Designing a minibinder against a Chloroflexota haloacid dehalogenase

Target sequence: MDITAKVRGALGGLERLAASIPGYKGYKEKEMRREADKLLRMHLARQLEEQWRRLPDLQKRLIEAGQLELVDDLEGAVMGLQTIVDRLKTASYGYAGFFDAVKVKEEQLDALHRFDEALLSEVPKVAEGIDKVATAIAAKEGMAEAIAELAATVRRIGETLHQRQDVMLQAS

Starting binder: SEDEETDRQFRKLIRKFRRRLEEAIARYEREGTPTAKEYVEVYLSLLLFALKEYEKFRREARRRERARQ

A model of the two together, with the target as the first chain:
Amino acid sequence: MDITAKVRGALGGLERLAASIPGYKGYKEKEMRREADKLLRMHLARQLEEQWRRLPDLQKRLIEAGQLELVDDLEGAVMGLQTIVDRLKTASYGYAGFFDAVKVKEEQLDALHRFDEALLSEVPKVAEGIDKVATAIAAKEGMAEAIAELAATVRRIGETLHQRQDVMLQAS
Amino acid sequence: SEDEETDRQFRKLIRKFRRRLEEAIARYEREGTPTAKEYVEVYLSLLLFALKEYEKFRREARRRERARQ
Repeated sequence: MDITAKVRGALGGLERLAASIPGYKGYKEKEMRREADKLLRMHLARQLEEQWRRLPDLQKRLIEAGQLELVDDLEGAVMGLQTIVDRLKTASYGYAGFFDAVKVKEEQLDALHRFDEALLSEVPKVAEGIDKVATAIAAKEGMAEAIAELAATVRRIGETLHQRQDVMLQAS
Repeated sequence: SEDEETDRQFRKLIRKFRRRLEEAIARYEREGTPTAKEYVEVYLSLLLFALKEYEKFRREARRRERARQ
């Protein structure tokens, strides 16, 4: 996916007229990166929120099956996803604070891009993990293992998002 | 016993969902967002479902107790 290309396409002919002004290109590139990051975060939040909505039904199935300790284990993954979605949505709210420091180095922008690519690759793994939990519940076997795998994926996403914020904070 | 352990597990889970619901309500009162409201609805639904299954379990456990007499 290339959200940055969509933002850049909006720069049209009017921006070409302004390009001759000293400093304008650098200013506009930072504005485009802010918009692309916002779009990416909202896209990721929507995708993960959609997956999160699948989990309450699985918890009900586990309760009905008397697998009460597994409901508790799955709730840990549910809370992890809620936290990740909240951070992605709230980060758009605190988003201006990060990019208002116009001194972000190119090295940090490259690291940010790599973290964003890692985050984008995790959504299919969450969906697959939830599919495996659903299949394991229906089959009445492998439930604990499937839940542990999903929880590990959710923890990895959370760690990646945390590391991304650490890189941004070090830019000050 | 098995029924005693299951009863304890139900009560623990119900307490957890009740706490999650209380937290979600408090958050919705502060924020008023659609996301916060959705969390309230989800944990209310989970809590009511767990209570229903707990009541079913308790009826069955009482039946098992009487059948042993």

Every structure here is modeled, and every verdict on binding is a prediction from the modeled interface, with nothing measured.

1. The first mutant combines F49Y and E53N. Binder F49 rests against target K60 and I63, while binder E53 touches I63 and sits near the like-charged E64. Computed binding is about unchanged, so the starting design remains the baseline. Y49 adds a hydrogen bond to E64 and N53 removes the charge conflict, apparently for little net benefit.

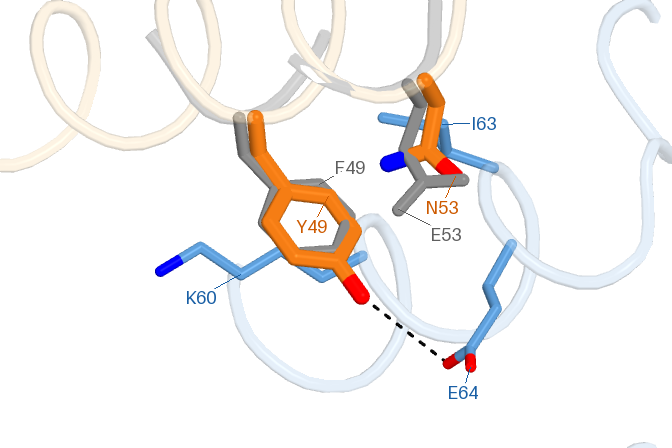
F49Y and E53N beside target K60, I63 and E64, with old side chains gray, new ones orange and target residues blue. Each close-up shows one of several predicted models, with close polar atoms joined by dashes; some don't hold up in repeat predictions, and the text doesn't count them.

2. Next come E38M and Y39S. Both original residues lean on target W52; E38 also forms a salt bridge with R53, and Y39 reaches Q82. The mutant is inferior by the score. Methionine keeps the packing but cannot pair with R53, and serine hardly reaches W52 or Q82. Either loss could be responsible.

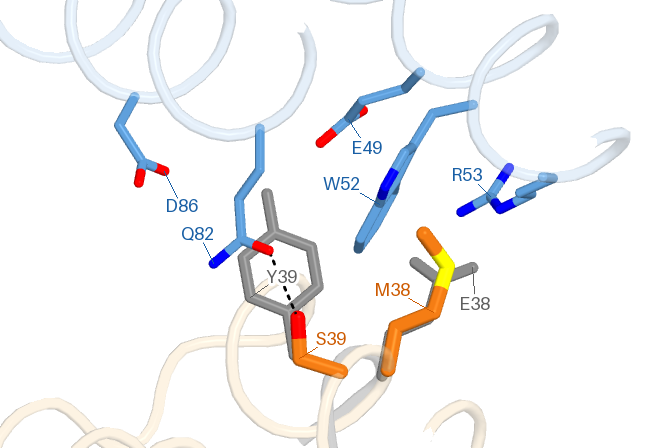
E38M and Y39S with target E49, W52, R53, Q82 and D86.

3. F10I and R27M alter the binder's first helix, where F10 contacts target L68 and R27 pairs with D86. The calculation strongly disfavors this mutant. I10 still meets L68, but M27 only grazes D86. The missing salt bridge is a plausible cause, though losing the aromatic ring may contribute.

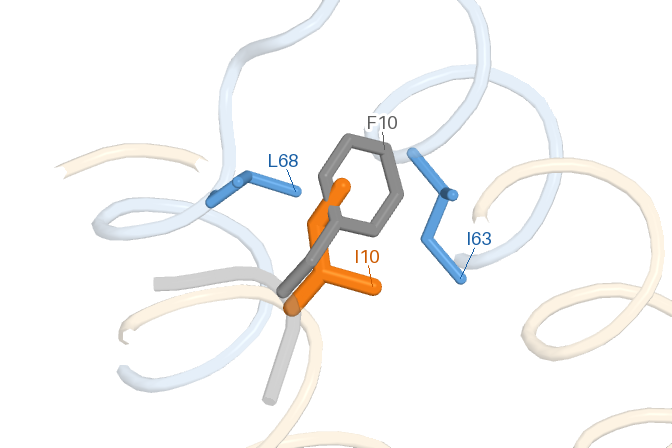
F10I with target I63 and L68.

4. This mutant carries E5K, L13K and Y43I. E5 lies near the target's acidic E69, L13 nestles against I63 and V71, and Y43 hydrogen-bonds to E75 and Q82. Computed binding goes down sharply. The model cannot place the binder reliably, so there are no new contacts to interpret. A charge on a hydrophobic patch and the loss of the tyrosine hydroxyl are both suspects.

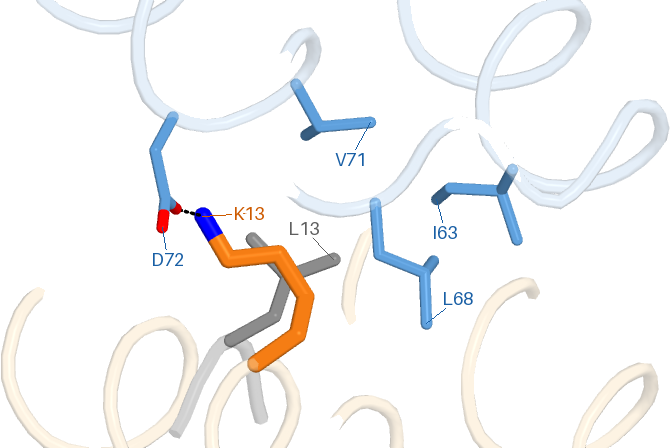
L13K with target I63, L68, V71 and D72.

5. K12R changes a residue with no consistent target contact, and T35D replaces one that hydrogen-bonds to target K89. The predicted effect is neutral, and neither is kept. R12 forms a salt bridge with D72 and D35 forms one with K89. However, D35 also sits near the acidic E49, and binder E38 loses touch with W52, which may cancel the gains.

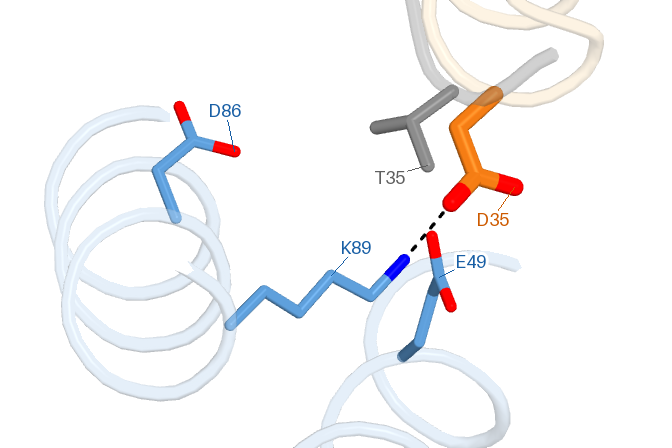
T35D with target E49, D86 and K89.

6. Now Q9L is paired with V40A. Q9 lies against target L68 and E69 and hydrogen-bonds to the latter; V40 has no lasting target contact. This mutant is superior by the score and becomes the baseline. L9 keeps both neighbors without the hydrogen bond, while A40 stays off the interface. Leucine probably suits the nonpolar L68 better, but an indirect effect of V40A cannot be excluded.

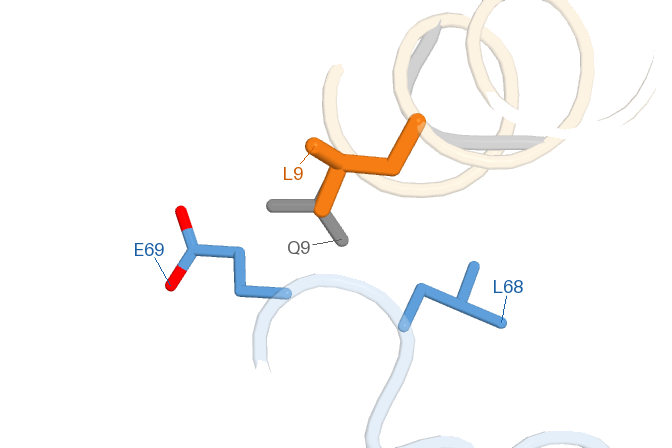
Q9L with target L68 and E69.

7. F10L is a single change to the ring that touches target L68. Computed binding goes down. Leucine still reaches L68, so the contacts alone do not explain the drop. Phenylalanine's larger, flatter surface may fill this spot better.

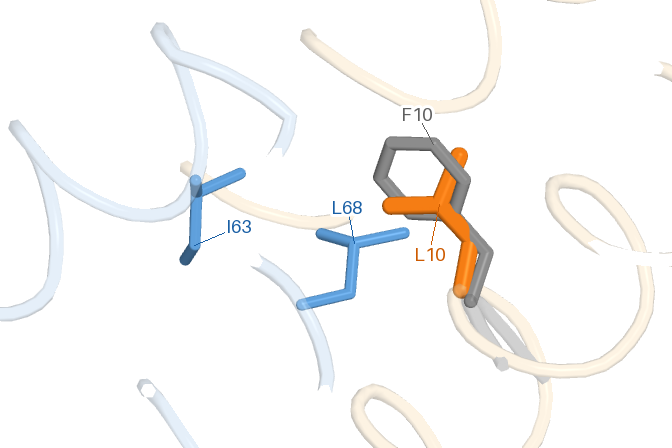
F10L with target I63 and L68.

8. Here the changes are K16Y, Y39H and S45N. K16 pairs with target D72, Y39 contacts W52 and Q82, and S45 hydrogen-bonds to K60. The predicted effect is strongly negative. Y16 hydrogen-bonds to E75 instead of pairing with D72, and binder R20 loses its own salt bridge to E75. H39 retains only Q82, and N45 scarcely reaches K60. The penalty may be spread over these losses.

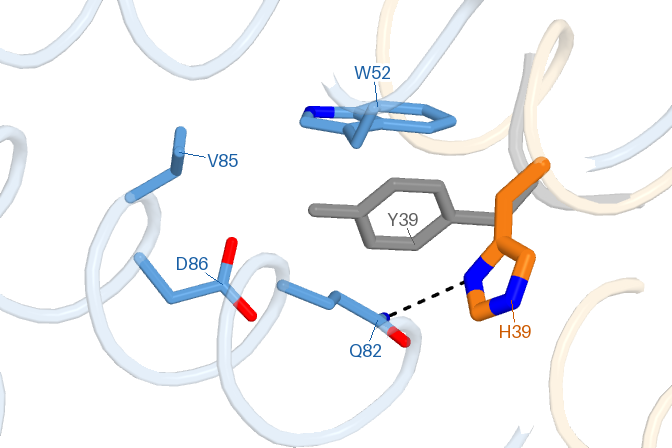
Y39H with target W52, Q82, V85 and D86.

9. Y39R, on its own, replaces the tyrosine lying against target W52 and Q82. The calculation favors it, and it joins the baseline. R39 preserves those contacts and adds a salt bridge to D86, while binder F17 now touches V71. Arginine likely works because its long chain maintains the packing that serine and histidine gave up, and its charged tip reaches an acid.

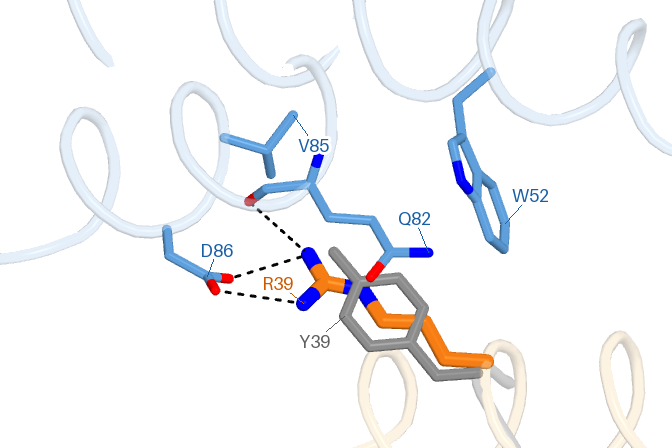
Y39R with target W52, Q82, V85 and D86.

10. F10R, R20F and F49D go in together. F10 contacts target L68; R20 pairs with E75 and rests on M79; F49 now covers K60, I63 and E64. The result is inferior by the score. R10 still touches L68, and F20 lies against E75 and M79 without a salt bridge. D49 gives up K60 and I63 and puts negative charge beside E64, a likely liability. Binder L13 also loses I63, though F17 gains it, so blame is hard to assign.

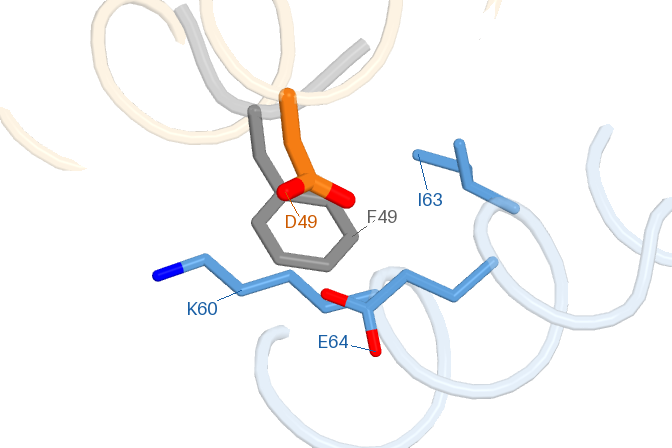
F49D with target K60, I63 and E64.

11. The next combination is F10M, R27E and F49Y. The original residues contact, respectively, target L68, D86 and the K60/I63/E64 patch. Computed binding falls a long way. M10 keeps L68 and Y49 keeps K60 and I63, but E27 turns a salt bridge with D86 into a like-charge encounter. Since F49Y was tolerated in mutant 1, suspicion falls on the charge reversal and the loss of F10.

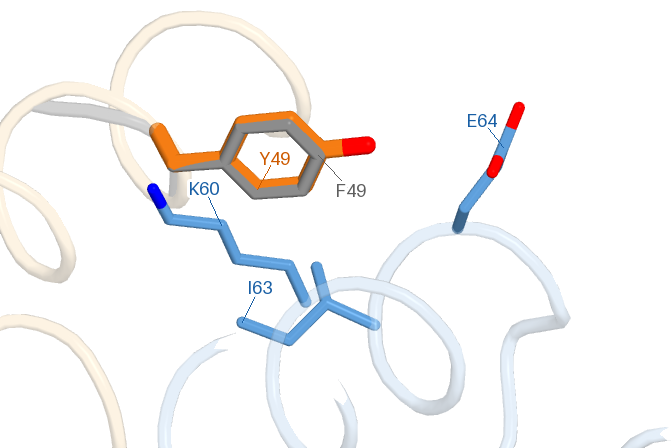
F49Y with target K60, I63 and E64.

12. L13M changes the leucine set against target I63 and V71. The score is essentially level, and leucine stays. Methionine retains both contacts and also reaches L68, suggesting that a flexible hydrophobic chain of similar size serves equally well.

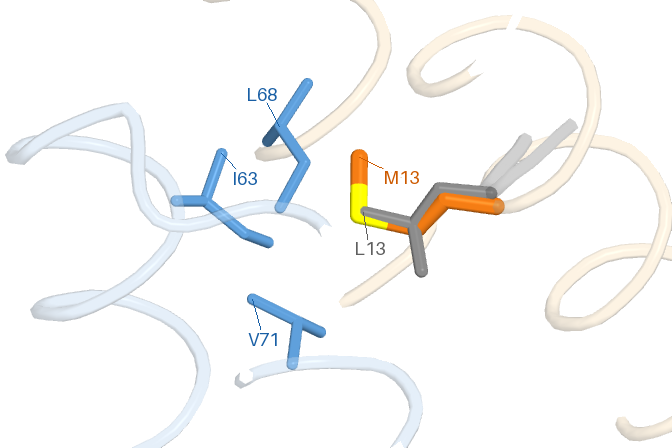
L13M with target I63, L68 and V71.

13. E53R reverses the charge of a residue that touches target I63 and lies near E64. The calculation shows no real preference, so the baseline stands. R53 makes a salt bridge with E64, while binder F17 loses V71. Together with mutant 1, this suggests that charge at this position matters little.

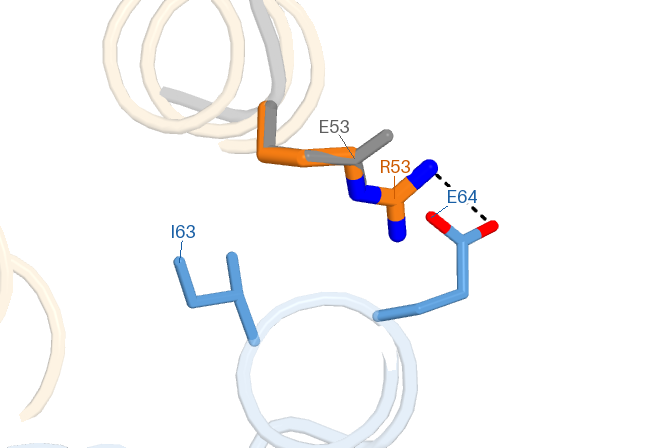
E53R with target I63 and E64.

14. L13V and S45V replace the leucine contacting target I63 and V71 and the serine hydrogen-bonded to K60. The predicted effect is negative. The shorter V13 reaches only V71, and V45, lacking a hydroxyl, makes little contact with K60. Binder L46 also loses Q59 and K60, so the fit may be loosening on both helices.

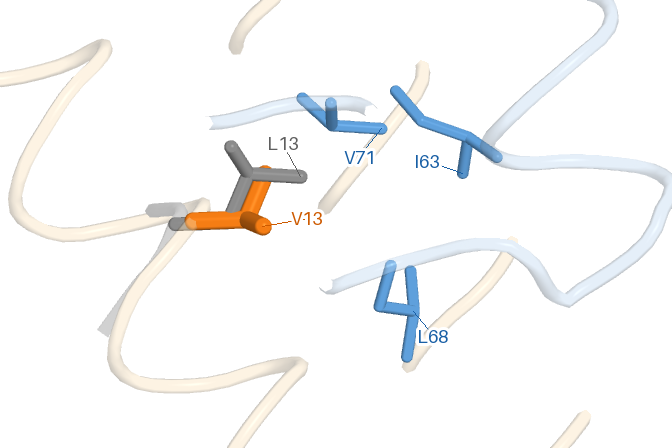
L13V with target I63, L68 and V71.

15. This mutant combines F17Y, R20Y and Y43R. F17 touches target V71, R20 pairs with E75 and contacts M79, and Y43 hydrogen-bonds to E75 and Q82. Computed binding goes up, and all three changes enter the baseline. R43 takes over the salt bridge to E75, Y20 lies against E75 and M79, and Y17 contacts I63 and hydrogen-bonds to E75. The gain may come from surrounding that acid with complementary partners, but no change is isolated.

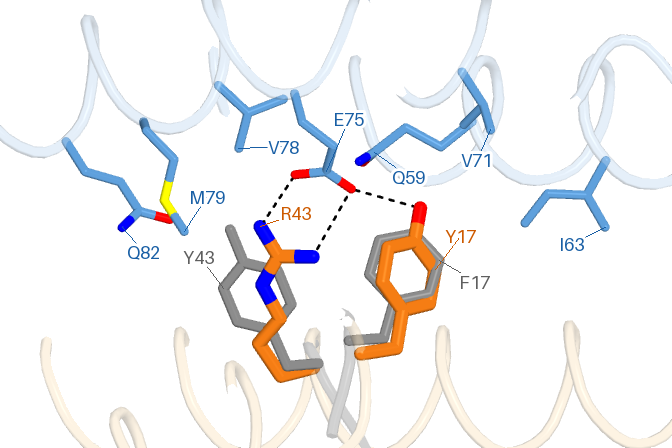
Y43R and F17Y with target Q59, I63, V71, E75, V78, M79 and Q82.

16. L13W puts tryptophan where leucine meets target I63 and V71. It is disfavored by the calculation. W13 keeps both contacts, but binder Y17 loses its hydrogen bond to E75. The bulky ring probably disturbs its neighbor one helical turn away.

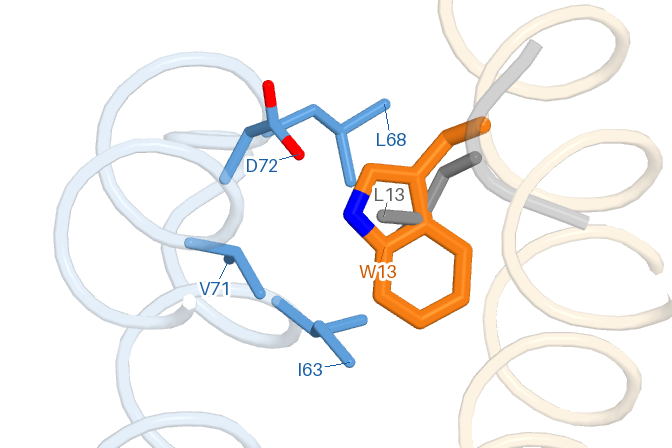
L13W with target I63, L68, V71 and D72.

The best design overall is mutant 15, carrying Q9L, F17Y, R20Y, Y39R, V40A and Y43R. It is far superior to the start by the score, and its interface is predicted with confidence.

Final binder: SEDEETDRLFRKLIRKYRRYLEEAIARYEREGTPTAKERAEVRLSLLLFALKEYEKFRREARRRERARQ

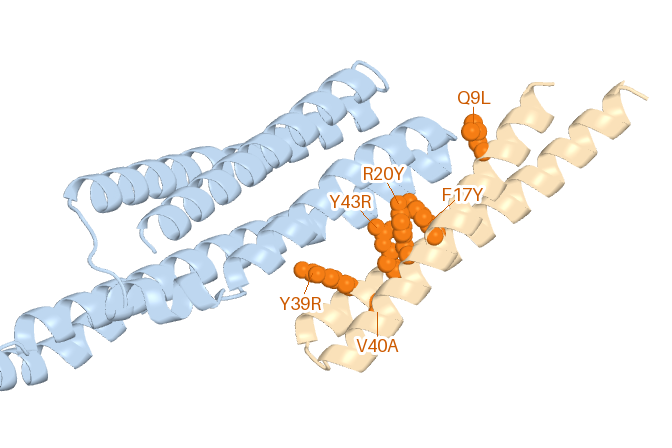
The final complex, with the target pale blue, the binder pale orange and side chains that differ from the start as orange spheres.

The predictions favor a binder that covers the target's I63, L68 and V71 with well-sized hydrophobic side chains: leucine at binder position 9, phenylalanine at 10, and leucine or methionine at 13. An aromatic ring at 49 suits the neighboring K60 and I63, and V42 and L46 continue the packing across W52, P56, Q59 and K60.

The target's acids appear to want positive partners: K16 for D72, R43 for E75, and R27 and R39 for D86. Position 39 has the clearest evidence, with a long basic chain that also lies against W52 and Q82. Tyrosines at 17 and 20 complete the setting around E75, while binder E38 and S45 engage target R53 and K60.

The calculations argue against replacing F10 and against bulk at 13. Less certainly, because these changes came in combinations, they discourage a short or charged residue at 13, short side chains at 39, acids at 27 or 49, and giving up K16 or S45. Added salt bridges at 12, 35 and 53 bring no net predicted gain, so judge each new contact along with what it displaces.